Student: The target is an HTH araC/xylS-type domain-containing protein, and the binder is a nanobody.

Target sequence: MELLAMDQRIEKITLMIEENLHRELSLAWLAQAVNLSPSRMRHMFKTEVGITPTQYMQRLRMQRAKELLESTFLQVKEVRCRVGVNDDSHFVQEFKRAYGQTPLRYRTCYLEFMSEHEEFESDSHFRI

Starting nanobody: QVQLQESGGGLVQPGGSLRLSCAASGSTSSIFIMGWYRQVPGKERELVATIFSGGFTNFADSARGRFTISRGNAKNTVYLQMNNLKPEDTAVYYCWSRVIGSPEPFTWGQGTQVTVSS

Folding the sequences together gives this model.
């Protein structure tokens, strides 16, 4: 059996980050969980995944925020809280860096895109 | 569940170029990471390049400056453009992904052979 598998410590770190996005995570806690120093953990993770655990967490928070903006009607402030970001302006800046638009504008454009692809009829004479 | 299919491998002369493709199918809406590993027989596998849902990219030192990674319009296909290929780039190239919320930790393709013959 020659199936590829990611290092089990990498899998554990990714799961810990994903399960705890709503809170602040220290690199020391992640490293302790896999029996590594923080420096060794960062190096291993960057070698195997391509970015540091801190960068992984930051990018994942933005993706989770994007998904919530697309699939729910939660207010932007509530989305921010759900993904573990405490500062409103920091959240907006990071989201713009990741997706090119503010969270609110992203949602507006997403909903417009979905309407156009559903062939939405604005003329009501067929519906009356 | 995501499935990955690589294509575009083959035989190429030193200094040549090749473009690998990785098509994702299945439940692709929450793909967070896609990327490429390679493995030379008898050696440890190594990361080549990654691309994240936000468009950020990263490259191994061996690939930096010669390779680029990009996504297709629907973001379900990832391309690895390899330029100025060298015999040491000969390997099996594997696409891999991480999908958030998936019970599988990481998903791998079956691999595509790249051979740079002198």
């Amino acid at each position: 059996m020659e199936l590829l598998a990611m290092d089990q410590r990498i899998e554990k770190i990714t799961l810990m980050i994903e399960e705890n996005l709503h809170r602040e995570l220290s690199l020391a806690w992640l490293a302790q969980a896999v029996n590594l120093s923080p420096s060794r953990m960062r190096h291993m993770f960057k070698t195997e995944v391509g970015i540091t655990p801190t960068q992984y967490m930051q990018r994942l928070r933005m993706q989770r925020a994007k998904e919530l903006l697309e699939s729910t009607f939660l207010q932007v402030k509530e989305v921010r809280c759900r993904v573990g970001v405490n500062d409103d302006s920091h959240f907006v800046q990071e989201f713009k860096r990741a997706y090119g638009q503010t969270p609110l504008r992203y949602r507006t454009c997403y909903l417009e895109f979905m309407s156009e692809h559903e062939e939405f009829e604005s003329d009501s004479h067929f519906r009356i | 569940q995501v499935q990955l299919q690589e294509s575009g491998g083959g035989l190429v002369q030193p200094g040549g170029s090749l473009r690998l493709s990785c098509a994702a199918s299945g439940s692709t809406s929450s793909i967070f990471i896609m990327g490429w590993y390679r493995q030379v027989p008898g050696k440890e596998r190594e990361l080549v390049a990654t691309i994240f849902s936000g468009g950020f990219t990263n490259f191994a030192d061996s690939a930096r400056g010669r390779f680029t990674i990009s996504r297709g319009n629907a973001k379900n296909t990832v391309y690895l453009q390899m330029n100025n290929l060298k015999p040491e780039d000969t390997a099996v190239y594997y696409c891999w992904s991480r999908v958030i919320g998936s019970p599988e930790p990481f998903t791998w393709g079956q691999g595509t052979q790249v051979t740079v013959s002198s």

How does the nanobody sit?

Tutor: Its CDR3 lies along a target helix, with F106 against the target's M6, I10, E11 and T14, and R98 paired with target E18. F32 in CDR1 and F52 in CDR2 rest around target R59, while framework residues Y37 and R45 hold target E48. Numbering runs sequentially along each chain, with no antibody scheme. All these complexes are computer models, so structures and binding outcomes alike are predicted rather than measured.

Student: Call the best design so far the template. What comes of S to R at position 102 with P to G at position 105, both in CDR3?

Tutor: This candidate is predicted to bind more tightly and becomes the template. S102 has no stable contact, and R102 only brushes target E11, L15 and E18. G105 sits more loosely against E11 than proline does. Nearby, binder R98 gains a salt bridge to E11 and a hydrogen bond to target T14, and the binder's G101 backbone bonds to E18. The loop may settle better, though this pair alone cannot show which mutation matters.

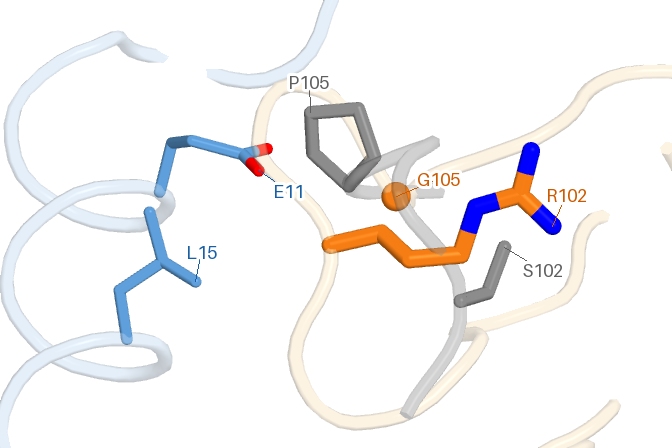
S to R at position 102 and P to G at position 105, with old side chains gray, new ones orange, and target E11 and L15 blue. The close-ups each come from a single predicted structure, whose polar contacts are dashed; the discussion ignores those that don't recur across predictions.

Student: What about R to N at position 98 in CDR3?

Tutor: Predicted affinity falls, so arginine stays. It bridges to target E11 and E18 and hydrogen-bonds to T14, whereas asparagine bonds only to target Y56. A short, neutral side chain probably serves this acidic patch poorly.

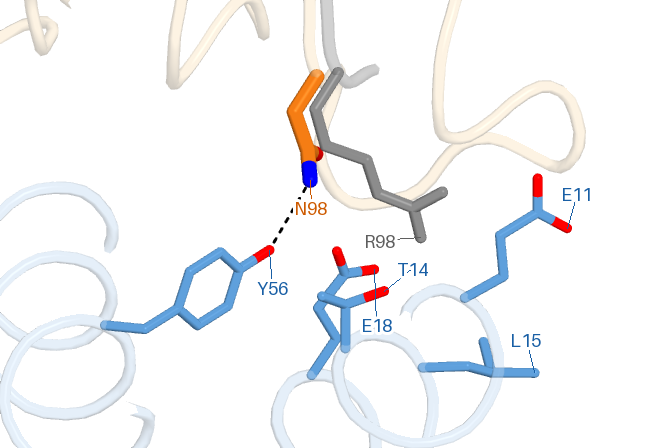
R to N at position 98, with target E11, T14, L15, E18 and Y56.

Student: And E to D at position 104, in the same loop?

Tutor: Predicted binding is about the same, and the template stands. Glutamate grazes target E11, while the shorter aspartate has no lasting contact. Binder R98 also loses its bridge to E11, suggesting that this particular pairing is dispensable.

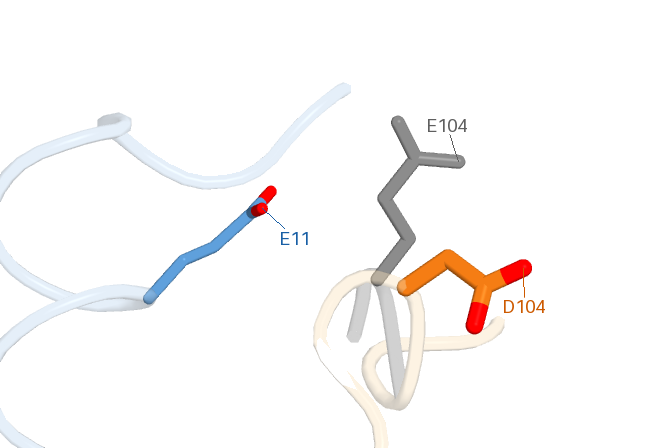
E to D at position 104, with target E11.

Student: What does the reversal, R to S at position 102, do?

Tutor: The candidate ranks about level, so the template keeps R102. Serine retains only a light touch on target L15, and binder R98 again loses its bridge to target E11. Since this candidate differs from the start only by G105, the glycine probably accounts for the earlier gain.

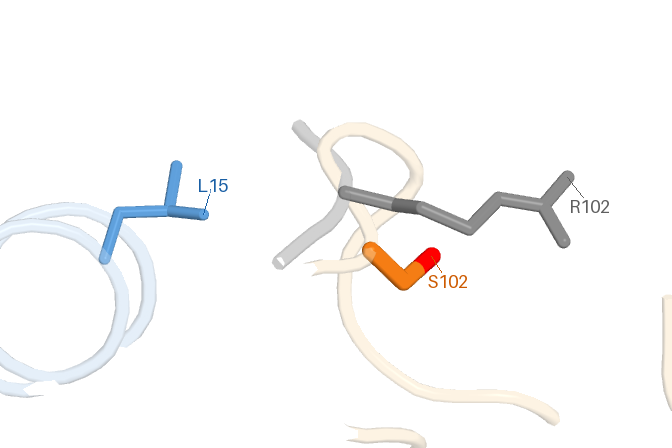
R to S at position 102, with target L15.

Student: In CDR2, how does F to E at position 56 fare?

Tutor: Predicted affinity hardly moves, and F56 remains. The ring lies against target R59 and A98. Glutamate gives up A98 but still rests on R59 and adds a salt bridge to it, perhaps an even trade.

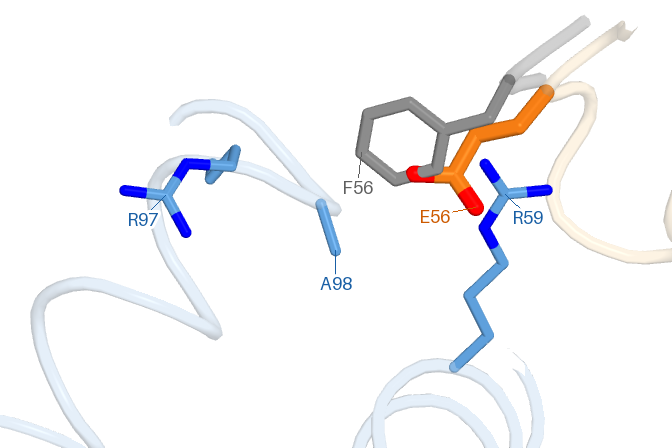
F to E at position 56, with target R59, R97 and A98.

Student: What about F to H at position 52 in CDR2, together with F to H at position 106 in CDR3?

Tutor: Predicted binding is far weaker, and neither mutation is kept. In the template, F52 covers target I51 and R59, and F106 covers the patch around target M6 and I10. The candidate has no reliably modeled placement, so its contacts cannot be read. Histidine's greater polarity may suit these partly greasy surfaces badly, but the two effects cannot be separated.

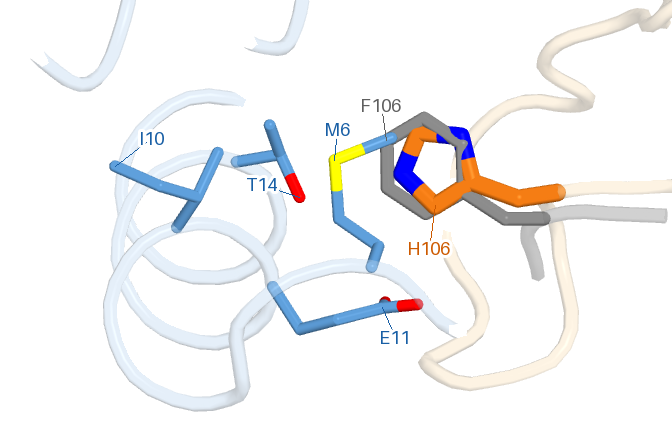
F to H at position 106, with target M6, I10, E11 and T14.

Student: And F to S at position 56?

Tutor: It ranks about the same, leaving the template as it is. Serine replaces the ring's packing with a hydrogen bond to target R59. Taken with the glutamate result, this suggests the position does not need an aromatic residue.

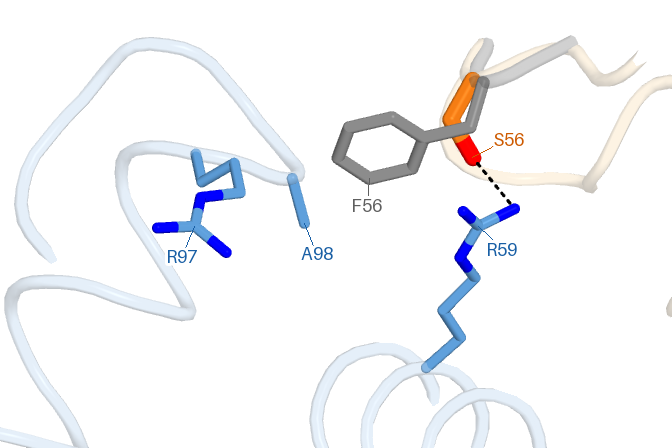
F to S at position 56, with target R59, R97 and A98.

Student: What happens with F to L at position 52 plus G to D at position 105?

Tutor: This candidate is predicted to bind more weakly and is set aside. Leucine still meets target I51 and R59, but aspartate puts a negative charge near target E11, which glycine merely skims. Binder T50 and F56 gain contacts with target V49 and I51, respectively, while binder I33 leaves target Y56 and G101 loses its bond to target E18. Charge repulsion is a plausible cause, although the lost ring may contribute.

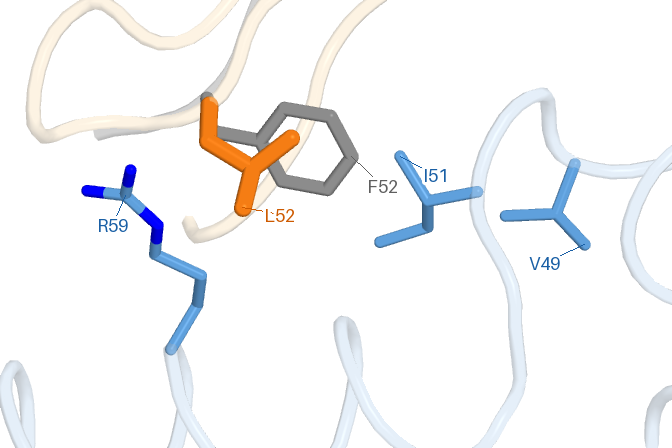
F to L at position 52, with target V49, I51 and R59.

Student: How about G to D at position 54 in CDR2?

Tutor: Predicted affinity rises, and D54 joins the template. Glycine scarcely reaches target A98 and Y99, whereas aspartate rests against Y99 and forms a salt bridge with target R59. It likely helps by adding a charge partner while the neighboring binder rings keep their contacts.

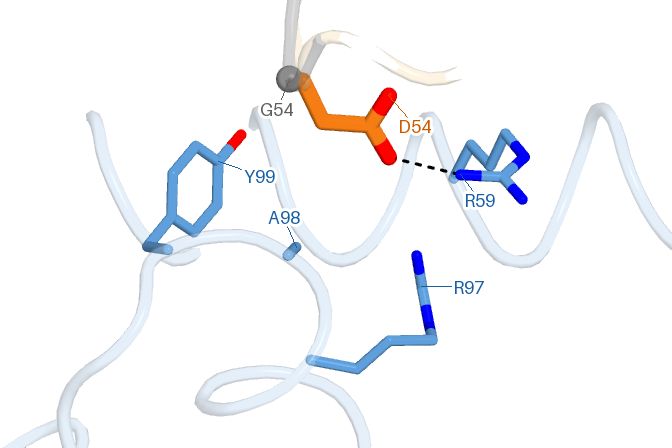
G to D at position 54, with target R59, R97, A98 and Y99.

Student: In CDR1, what does S to G at position 30 do?

Tutor: Predicted binding is essentially unchanged, so S30 stays. Serine has no steady partner, and glycine only brushes target Q63 and E67. Hydrogen bonds from binder R98 to target T14 and from binder G101 to target E18 disappear without an evident net cost.

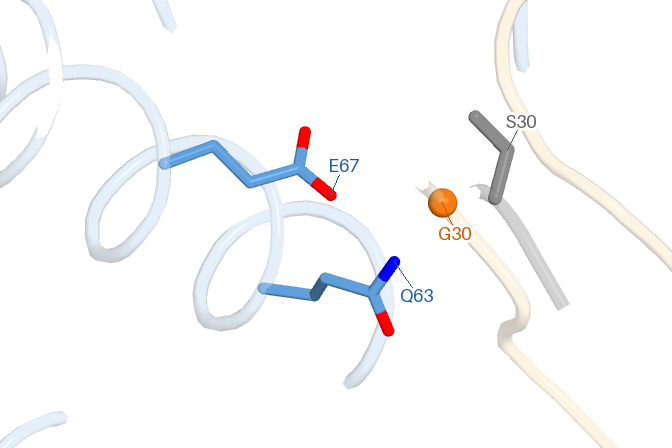
S to G at position 30, with target Q63 and E67.

Student: And P to G at position 103 with F to L at position 106, both in CDR3?

Tutor: The pair ranks lower and is dropped. Proline lightly touches target E11 and L15, and glycine just L15. Leucine keeps target M6 but loses the ring's contacts with I10, E11 and T14. Elsewhere, binder Y37 loses a hydrogen bond to target E48, W96 its packing against target V49, and G101 its bond to target E18. Poorer coverage by leucine could explain the result, but so could a floppier loop.

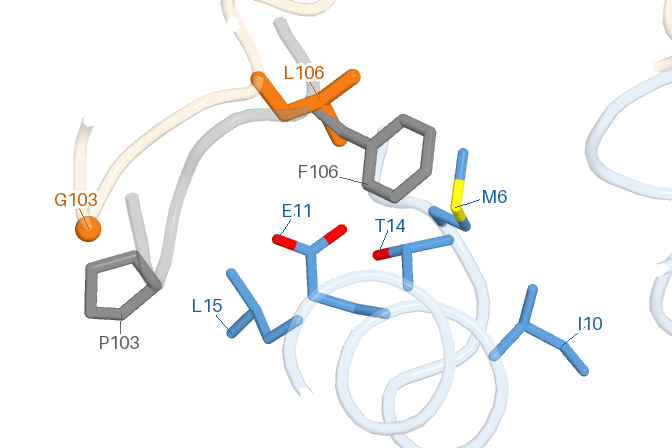
P to G at position 103 and F to L at position 106, with target M6, I10, E11, T14 and L15.

Student: What about I to L at position 31 in CDR1?

Tutor: Predicted affinity is higher, making this candidate the template. Neither residue has a stable target contact. The binder's G105 backbone gains a hydrogen bond to target E11, while binder I33 and W96 lose packing against target Y56 and M6, respectively. The effect may be indirect, as the contacts do not clearly explain it.

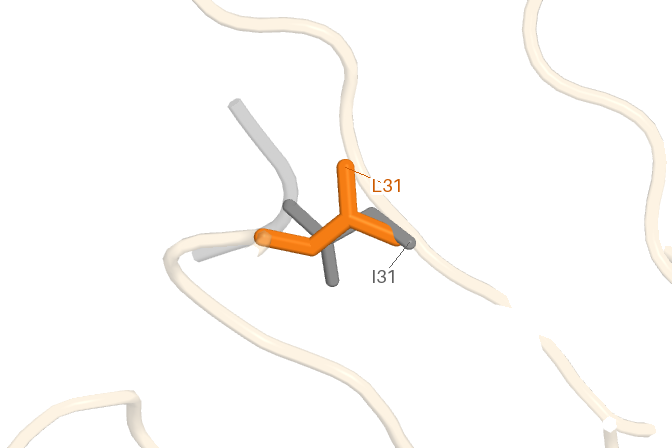
I to L at position 31, with no target residue near enough to draw.

Student: How does P to S at position 103 compare?

Tutor: Predicted affinity holds about steady, and proline is retained. In this template it rests against target L15, while serine only grazes L15 and E11. The binder's F106 backbone gains a bond to E11 as binder I100 leaves target L60, so the changes may offset each other.

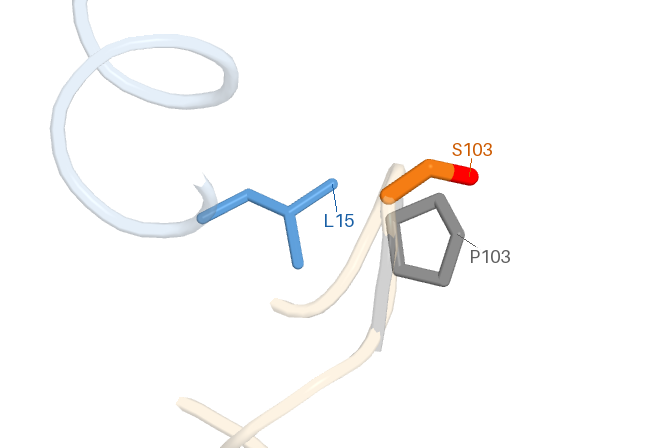
P to S at position 103, with target L15.

Student: And P to W at position 103?

Tutor: Predicted binding is weaker, so the template is unchanged. Tryptophan gives up target L15 and finds no steady replacement. The backbone bonds from binder G101 and G105 to target E18 and E11 vanish, although binder I33 and W96 regain their packing. Since serine is tolerated, bulk that shifts the loop is a likelier cause than the loss of proline itself.

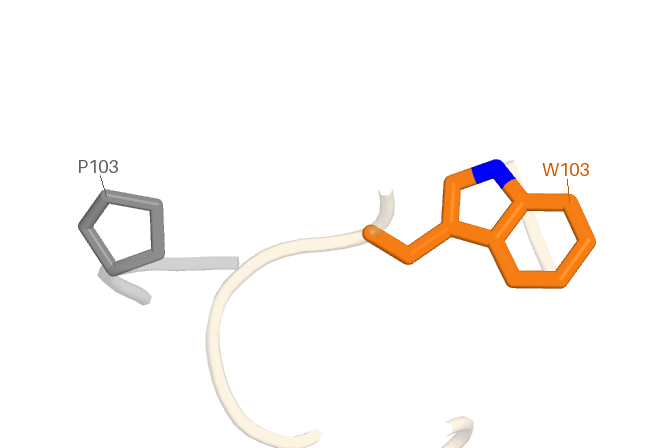
P to W at position 103, with the old binder laid onto the new pose and no target residue near enough to draw.

Student: What does E to D at position 104 do on this template?

Tutor: Again it ranks about even and is not adopted. Glutamate skims target Q8 and E11, and aspartate only E11, so shortening this side chain seems to remove little.

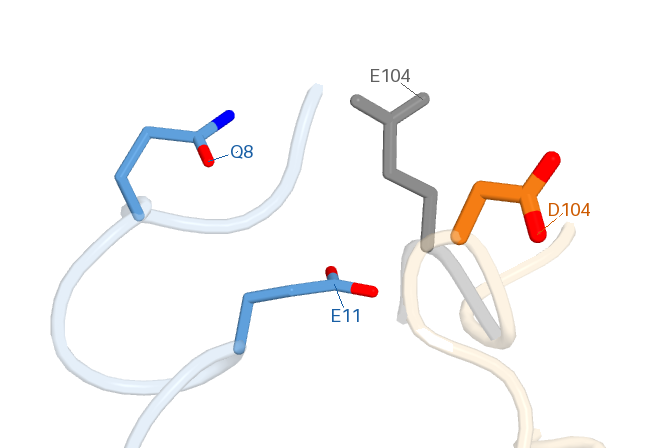
E to D at position 104, with target Q8 and E11.

Student: And S to A at position 30?

Tutor: There is no appreciable change in predicted affinity, and serine remains. Both residues just reach target Q63, suggesting that the hydroxyl adds little.

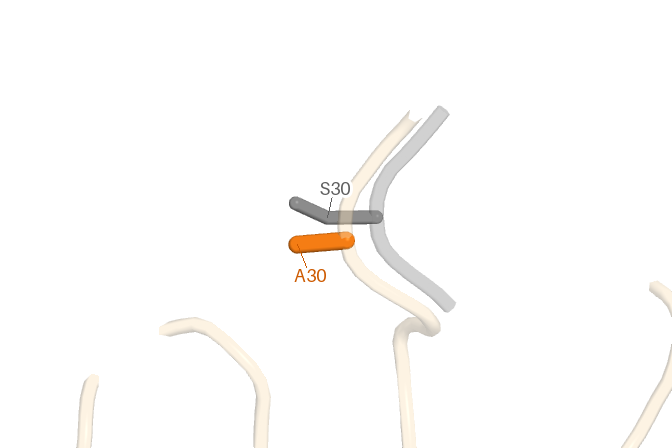
S to A at position 30, with no target residue near enough to draw.

Student: Which design comes out best overall?

Tutor: The template carrying I to L at position 31, G to D at position 54, S to R at position 102 and P to G at position 105. It is predicted to bind far more tightly than the start, with a confidently modeled interface.

Final nanobody: QVQLQESGGGLVQPGGSLRLSCAASGSTSSLFIMGWYRQVPGKERELVATIFSDGFTNFADSARGRFTISRGNAKNTVYLQMNNLKPEDTAVYYCWSRVIGRPEGFTWGQGTQVTVSS

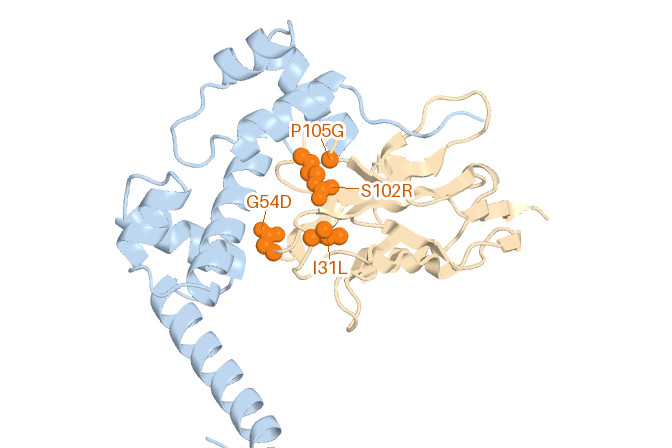
The whole final complex, with the target pale blue, the binder pale orange and side chains that differ from the start as orange spheres.

Student: So what does this target want from a binder?

Tutor: The predictions favor a long, positive side chain at binder position 98, facing target E11 and E18, and an aspartate at 54, facing target R59. They favor phenylalanine at 52 and 106, though each is only changed alongside another mutation. Glycine at 105 and leucine at 31 are preferred too, perhaps for loop shape. Binder F32 and the framework's Y37, R45 and W108 also carry the modeled interface, but no candidate tests them.

Binder positions 30, 56, 102 and 104 tolerate the alternatives tried. The changes to avoid, by these predictions, are asparagine at 98, tryptophan at 103, probably a negative charge at 105 beside target E11, and above all histidine at both 52 and 106.